User: The target is a helix-turn-helix domain-containing protein from Carnobacterium: MQQVAEWKTVKEVAAHFKVSTKTIYRWTNDRNNPLPNDRKDSIIRIDLIEADNWFKNKSLAGGKVNK

The starting design is a nanobody: QVKLEESGGGLVQAGGSLRLSCAASGSLSDLMLVGWFRQAPGKEREFVADIMINIGKIYYADSVKGRFTIYRDNYKNTVYLQMNSLKPEDTAVYYCNAMEIDTLERYWGQGTQVTVSS

Structure prediction before any mutation:
Amino acid sequence: MQQVAEWKTVKEVAAHFKVSTKTIYRWTNDRNNPLPNDRKDSIIRIDLIEADNWFKNKSLAGGKVNK
Amino acid sequence: QVKLEESGGGLVQAGGSLRLSCAASGSLSDLMLVGWFRQAPGKEREFVADIMINIGKIYYADSVKGRFTIYRDNYKNTVYLQMNSLKPEDTAVYYCNAMEIDTLERYWGQGTQVTVSS
Repeated sequence: MQQVAEWKTVKEVAAHFKVSTKTIYRWTNDRNNPLPNDRKDSIIRIDLIEADNWFKNKSLAGGKVNK
Repeated sequence: QVKLEESGGGLVQAGGSLRLSCAASGSLSDLMLVGWFRQAPGKEREFVADIMINIGKIYYADSVKGRFTIYRDNYKNTVYLQMNSLKPEDTAVYYCNAMEIDTLERYWGQGTQVTVSS
């Protein structure tokens, strides 16, 4: 079974993570590990499921602790 | 850029308690997460706990669940680690770690020694 994408705007994602839209833009532009996004004609859309996974992976418990 | 100052370490008997503090040089709202790691002599640094500041999500290592509690005080820009039911195997240098929310850069404290005698 395939998960359905939850496409969101920058404003919606900022509200979800309780950060500013400026912060979301910086995350989408991060040089090393950018927040996954789709850009078309200056419009940014973000799959919230991918964003939640990206966010959780910043915790070192969440999948980067020694296995 | 971000400075982290740990305190609260010391010598304690097995079964005792300590509370570690990690004071940030700026607002906690500038941090994505704050956490604690520890390193015993001759061992690799291991994760203990962290808290994702903005959403309040907390993670613990299995070895400390039920004994340690991480929490924050936004007014003091400080994250605490309450360590209860301490065991000799908890002996280590405890390090505070933080990630700055905008740059995603990590910062480490200097460490504070915790020694648990049997």

How does it sit?

Advisor: Numbering sequentially along each chain, CDR1 and CDR2 lie against a stretch of target helix including Phe55, Lys58 and Ser59, with CDR2 also reaching Phe17 and Lys18. CDR3 covers target Thr23, Arg26, Trp27 and Trp54. Every structure here, and every gain, loss or tie, is computed rather than measured.

User: What happens with tyrosine 59 to proline and leucine 104 to phenylalanine?

Advisor: The pair brings a predicted loss. Originally, binder Tyr59 rests on target Ser59, and Leu104 on target Trp27, Asp30 and Trp54. The variant cannot be placed reliably, so its contacts are unknown. Proline may strain the backbone, or phenylalanine may crowd the tryptophans.

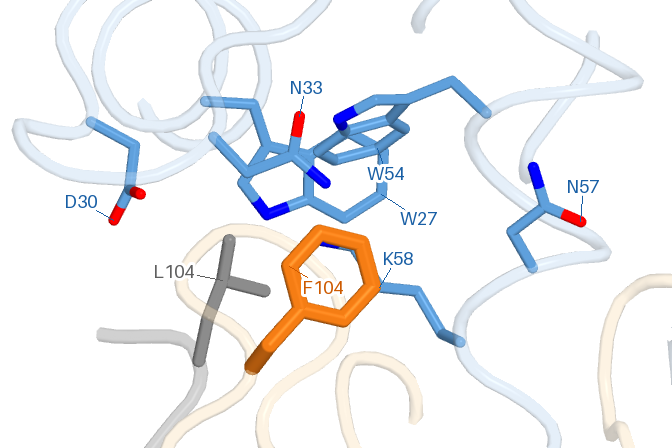
Leucine 104 to phenylalanine, overlaid on the earlier pose near target Trp27, Asp30 and Trp54, with the old side chain gray, the new orange and target residues blue. Dashes in these pictures mark polar contacts in a single prediction; some don't hold up in repeat predictions, and the text doesn't count them.

User: And glycine 56 to aspartate with isoleucine 101 to leucine?

Advisor: This is also a predicted loss, with an uncertain pose. Binder Gly56 has no lasting contact to lose, though its flexibility may matter. Ile101 touches target Val19 and hydrogen-bonds through its backbone to Trp27; leucine branches differently and might disturb that fit.

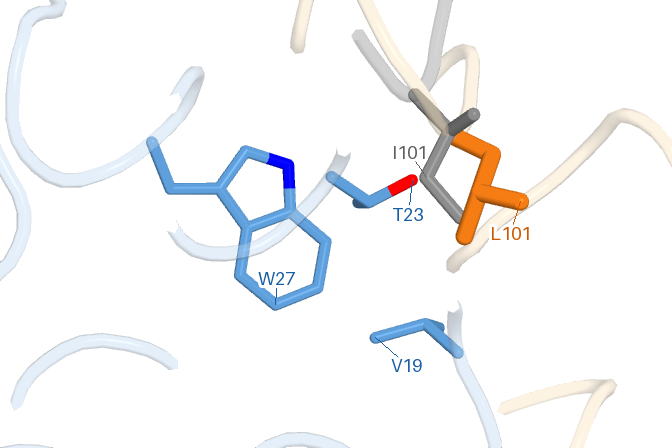
Isoleucine 101 to leucine, beside target Val19, Thr23 and Trp27.

User: What about leucine 33 to glycine and glutamate 100 to aspartate?

Advisor: A predicted loss follows. Glycine gives up leucine's contact with target Lys58, while binder position 100 makes no consistent contact either way. The nanobody shifts: its Asp50 and Tyr59 leave target Ser59, and its Met32 leaves Lys58. New contacts, including a salt bridge from binder Asp102 to target Arg26, apparently fail to compensate.

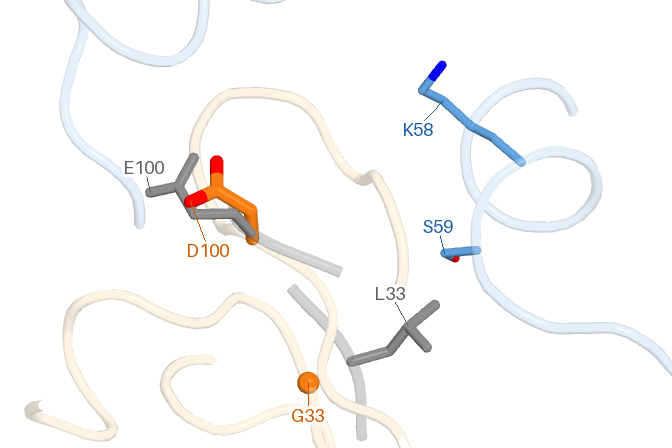
Leucine 33 to glycine and glutamate 100 to aspartate, with target Lys58 and Ser59.

User: How do aspartate 102 to tyrosine and leucine 104 to valine fare?

Advisor: The predicted loss is large, and no dependable pose emerges. Binder Asp102 normally hydrogen-bonds to target Thr23 and, through its backbone, to Arg26. Tyrosine is much bulkier, and valine may be too short to reach the target's tryptophans.

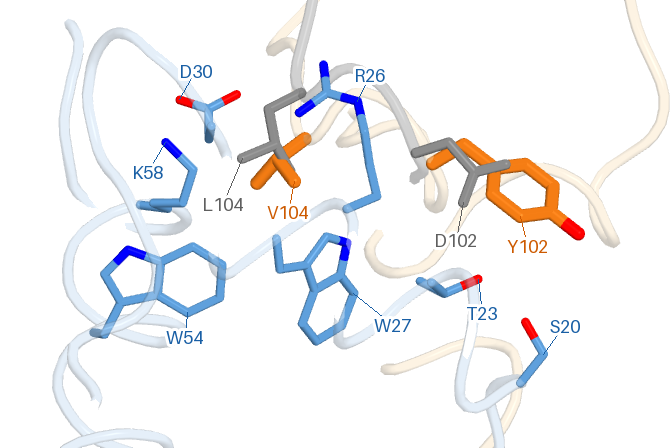
Aspartate 102 to tyrosine and leucine 104 to valine, near target Thr23, Arg26, Trp27 and Trp54.

User: Suppose the step is leucine 33 to alanine with isoleucine 101 to leucine?

Advisor: That gives a predicted loss. Alanine offers less surface to target Lys58, and the side chain facing target Val19 changes shape, but the placement is too doubtful to confirm either explanation.

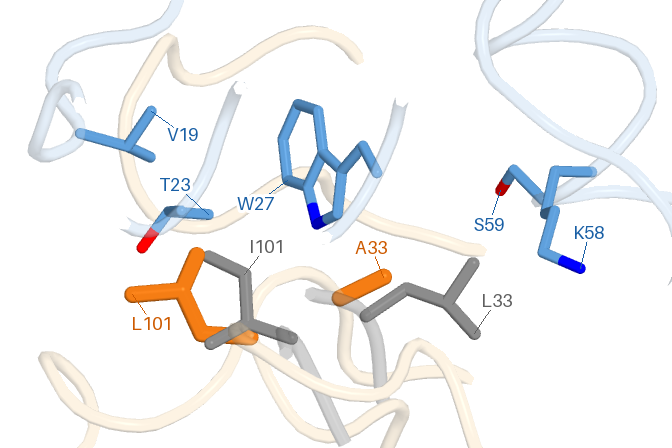
Leucine 33 to alanine and isoleucine 101 to leucine, with target Val19, Trp27 and Lys58.

User: And isoleucine 101 to leucine with threonine 103 to tryptophan?

Advisor: Again a predicted loss, without a trustworthy pose. Binder Thr103 only grazes target Arg26 and Asp30, so a big ring has no obvious place to settle. Leucine at 101 now features in three losses, which is suggestive, although it never appears alone.

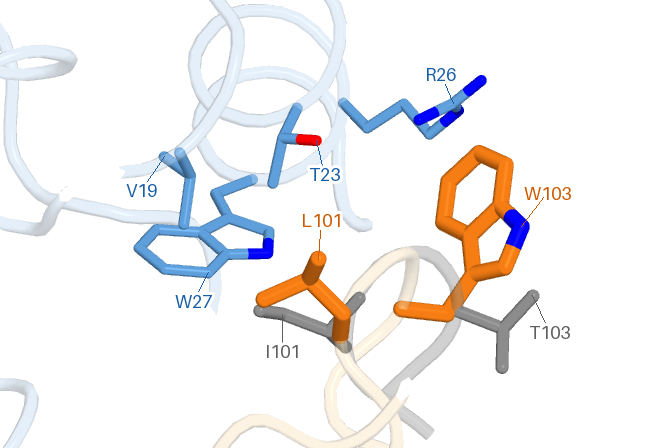
Isoleucine 101 to leucine and threonine 103 to tryptophan, near target Val19, Arg26 and Trp27.

User: What do aspartate 102 to glutamate and leucine 104 to tyrosine do?

Advisor: They produce a predicted loss and leave the pose unresolved. Glutamate keeps the charge beside target Arg26 but adds length, while tyrosine brings a ring to the site between target Trp27 and Trp54. Either could be a poor fit.

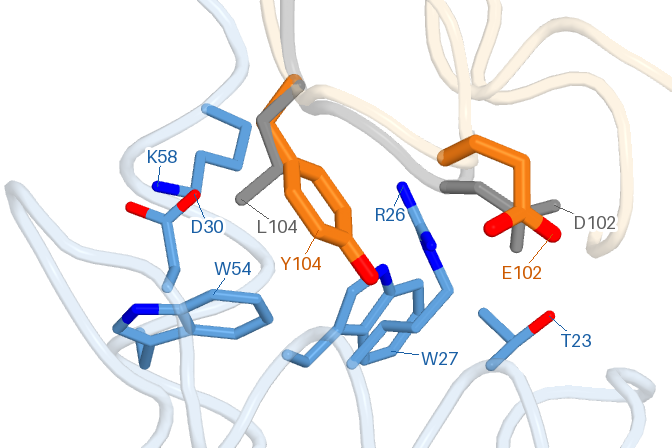
Aspartate 102 to glutamate and leucine 104 to tyrosine, overlaid on the earlier pose near target Thr23, Arg26, Trp27 and Trp54.

User: How about leucine 33 to glycine with isoleucine 58 to threonine?

Advisor: The result is a predicted loss, with no clear placement. Binder Ile58 has no regular target contact, so removing the side chain that meets target Lys58 is the more direct suspect, though an effect on CDR2's shape remains possible.

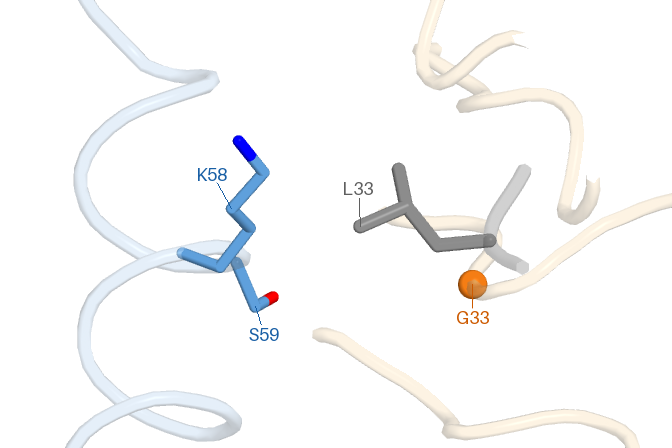
Leucine 33 to glycine, beside target Lys58 and Ser59.

User: And isoleucine 101 to lysine with threonine 103 to glutamine?

Advisor: These come out as a predicted loss. Lysine would bring charge to the hydrophobic spot by target Val19, and glutamine lengthens a side chain at the interface's edge. The pose is unreliable, so this is only chemical reasoning.

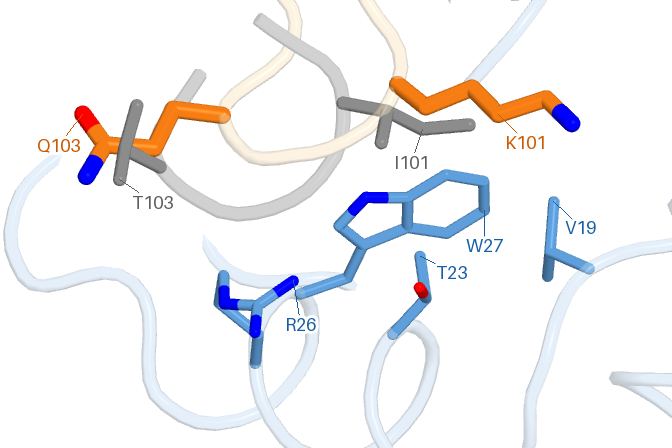
Isoleucine 101 to lysine and threonine 103 to glutamine, near target Val19, Arg26 and Trp27.

User: What comes of isoleucine 55 to threonine and tyrosine 59 to alanine?

Advisor: A large predicted loss, with the binding position in doubt. Binder Ile55 nestles against target Phe17 and Phe55, and a smaller, polar threonine probably suits those rings poorly. Alanine also removes the ring that meets target Ser59.

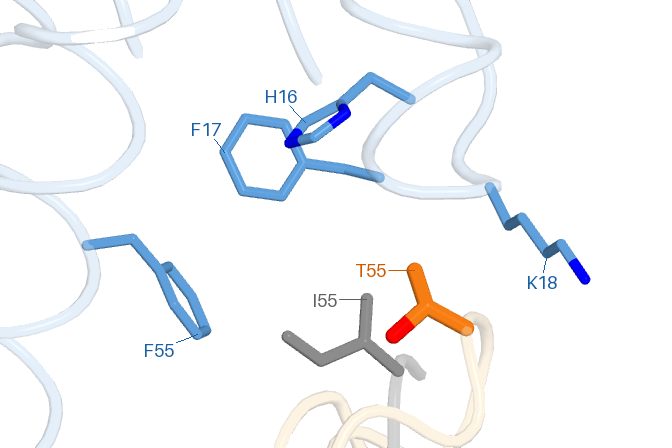
Isoleucine 55 to threonine, near target Phe17, Lys18 and Phe55.

User: What about aspartate 50 to glutamine and aspartate 102 to valine?

Advisor: Together they make a predicted loss. The binder's aspartates hydrogen-bond to target Ser59 and Thr23, respectively. Glutamine may be too long, and valine's side chain cannot hydrogen-bond, but no credible pose shows what happens.

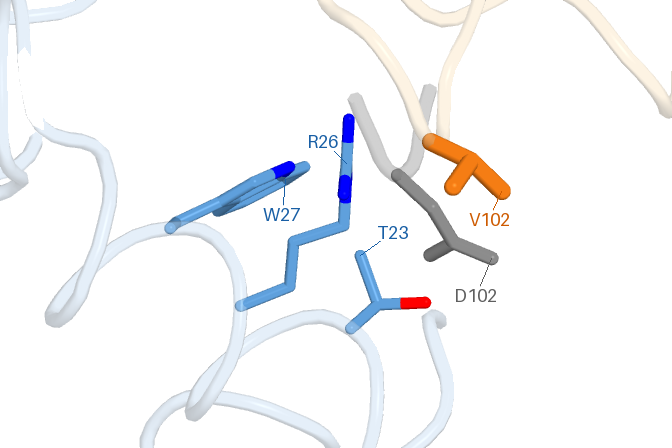
Aspartate 102 to valine, beside target Thr23, Arg26 and Trp27.

User: And leucine 33 to tyrosine with isoleucine 55 to asparagine?

Advisor: Here the predicted loss is large and the pose indeterminate. Tyrosine may crowd target Lys58, while asparagine would face target Phe17 and Phe55. Both polar replacements at binder position 55 accompany large losses, hinting that this patch prefers a hydrophobic partner.

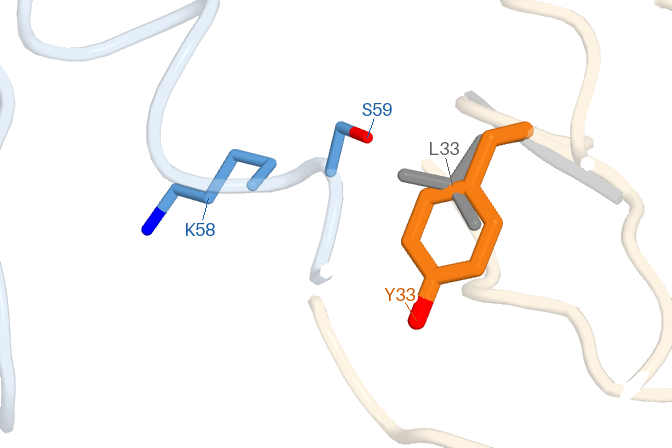
Leucine 33 to tyrosine, overlaid on the earlier pose beside target Lys58 and Ser59.

User: How does leucine 33 to glycine do with asparagine 54 to leucine?

Advisor: It suffers a large predicted loss, with no convincing pose. Binder Asn54 hydrogen-bonds to the backbone of target Lys18, which leucine's side chain cannot do. The drop exceeds those in the other steps with glycine at 33, so losing that bond plausibly adds to the cost.

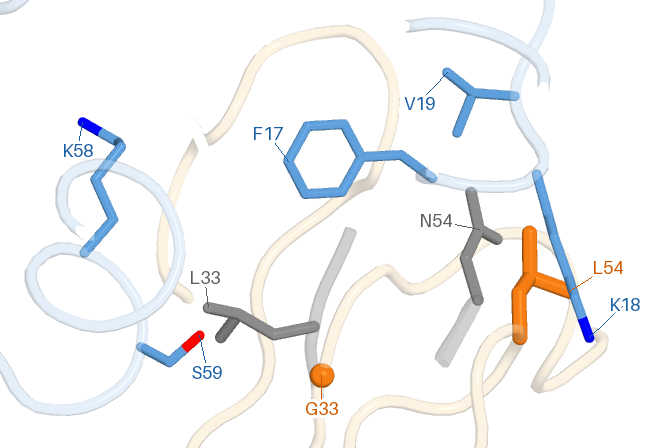
Leucine 33 to glycine and asparagine 54 to leucine, with target Lys18, Val19 and Lys58.

User: What happens with aspartate 50 to threonine and methionine 52 to alanine?

Advisor: They bring a large predicted gain and become the best design so far. Binder Thr50 still touches target Ser59 and hydrogen-bonds to its backbone. Ala52 keeps methionine's contact with target Phe55 but drops Ser59. The framework gains contacts with the target's tail: binder Phe37 meets Ala61, Glu46 meets Lys64, and Arg45 forms a backbone-to-backbone hydrogen bond with Lys64. Less bulk and charge may let the helix settle better, though neither edit can be credited alone.

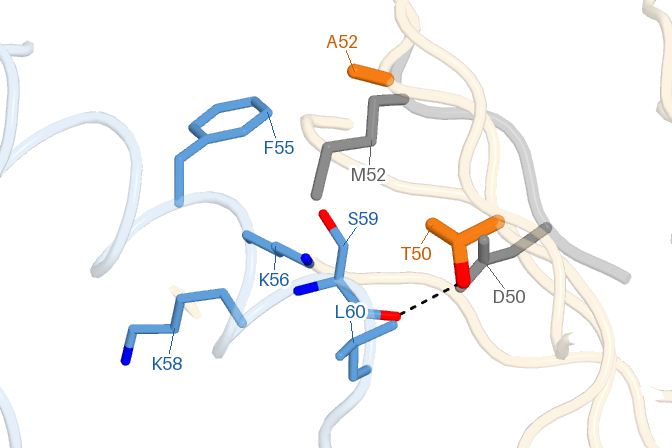
Aspartate 50 to threonine and methionine 52 to alanine, near target Phe55, Ser59 and Leu60.

User: From that design, what about isoleucine 55 to methionine and aspartate 102 to asparagine?

Advisor: The prediction is essentially a tie, so neither edit is kept. Binder Met55 touches target Phe17, Lys18 and Phe55 just as isoleucine does. Asn102 stays against target Arg26 but loses the hydrogen bond to Thr23, suggesting that bond is not essential. Elsewhere, binder Asn54 adds contacts while Arg45 loses its bonds to the tail.

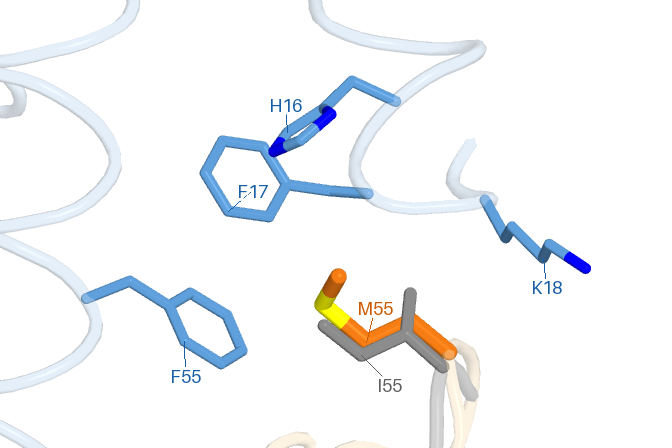
Isoleucine 55 to methionine, near target Phe17, Lys18 and Phe55.

User: And threonine 50 to isoleucine with aspartate 102 to arginine?

Advisor: Against the best design so far, that is a large predicted loss. Binder Ile50 touches target Ser59 and Leu60 but loses the hydrogen bond. Arg102 gives up the bond to target Thr23 and places positive charge close to target Arg26, where repulsion is likely. Some framework contacts with the tail also disappear.

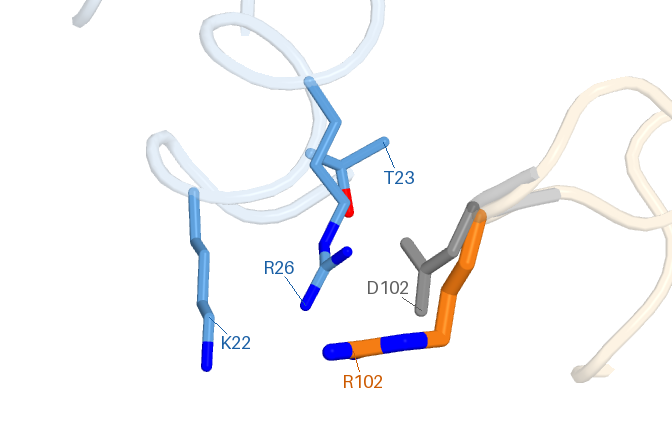
Aspartate 102 to arginine, near target Lys22, Thr23 and Arg26.

User: What about methionine 32 to leucine and tyrosine 59 to leucine?

Advisor: This step yields a predicted gain and becomes the best design so far. Binder Leu32 keeps target Trp27 and Phe55 but drops Trp54 and Lys58. Leu59 only brushes target Lys56, Ser59 and Leu60, where tyrosine makes fuller contact. Binder Thr50 also loses its hydrogen bond. These reduced contacts do not explain the gain.

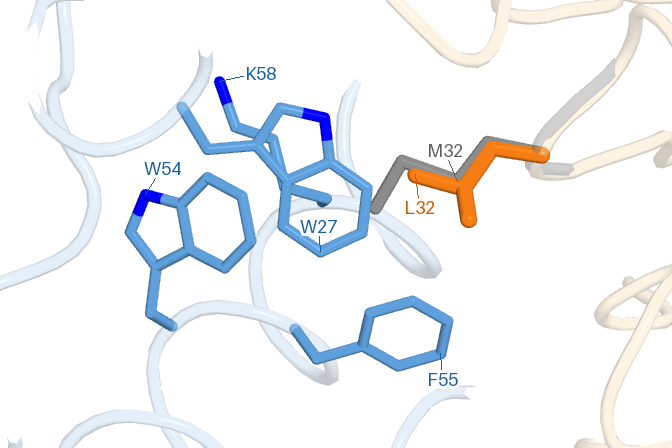
Methionine 32 to leucine, beside target Trp27, Trp54, Phe55 and Lys58.

User: Which design is best overall?

Advisor: The one carrying binder Leu32, Thr50, Ala52 and Leu59, a large predicted gain over the start, with a confidently modelled interface: QVKLEESGGGLVQAGGSLRLSCAASGSLSDLLLVGWFRQAPGKEREFVATIAINIGKILYADSVKGRFTIYRDNYKNTVYLQMNSLKPEDTAVYYCNAMEIDTLERYWGQGTQVTVSS

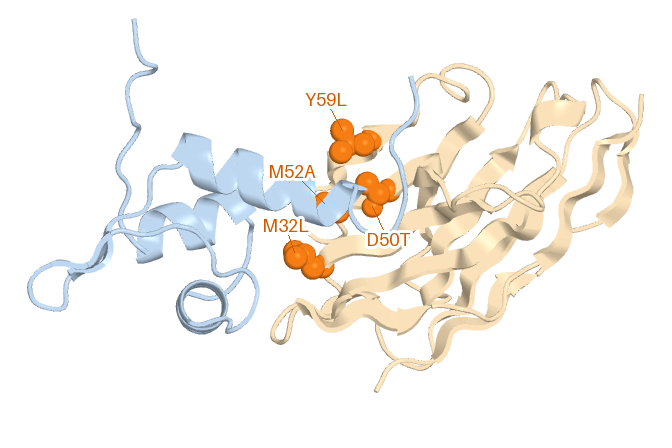
The final complex, with the target pale blue, the binder pale orange and side chains differing from the start as orange spheres.

User: What does this target want from a binder?

Advisor: The predictions favor non-aromatic, hydrophobic side chains against its exposed rings: binder Leu32 on target Trp27 and Phe55, Leu104 on Trp27 and Trp54, and isoleucine or methionine at 55 on Phe17 and Phe55. They also favor keeping binder Leu33 against target Lys58, Ile101 against Val19, and Asn54 bonded to the Lys18 backbone.

Near target Phe55 and Ser59, the small, uncharged pair Thr50 and Ala52 does best, with the binder's framework holding the target's tail. Binder position 59 can take leucine, and 102 suits aspartate or asparagine.

The predictions argue against positive charge facing target Arg26, polar side chains at binder position 55, and shrinking Leu33 or Leu104 or making them aromatic. Since all edits come in pairs, each single-position preference remains an inference.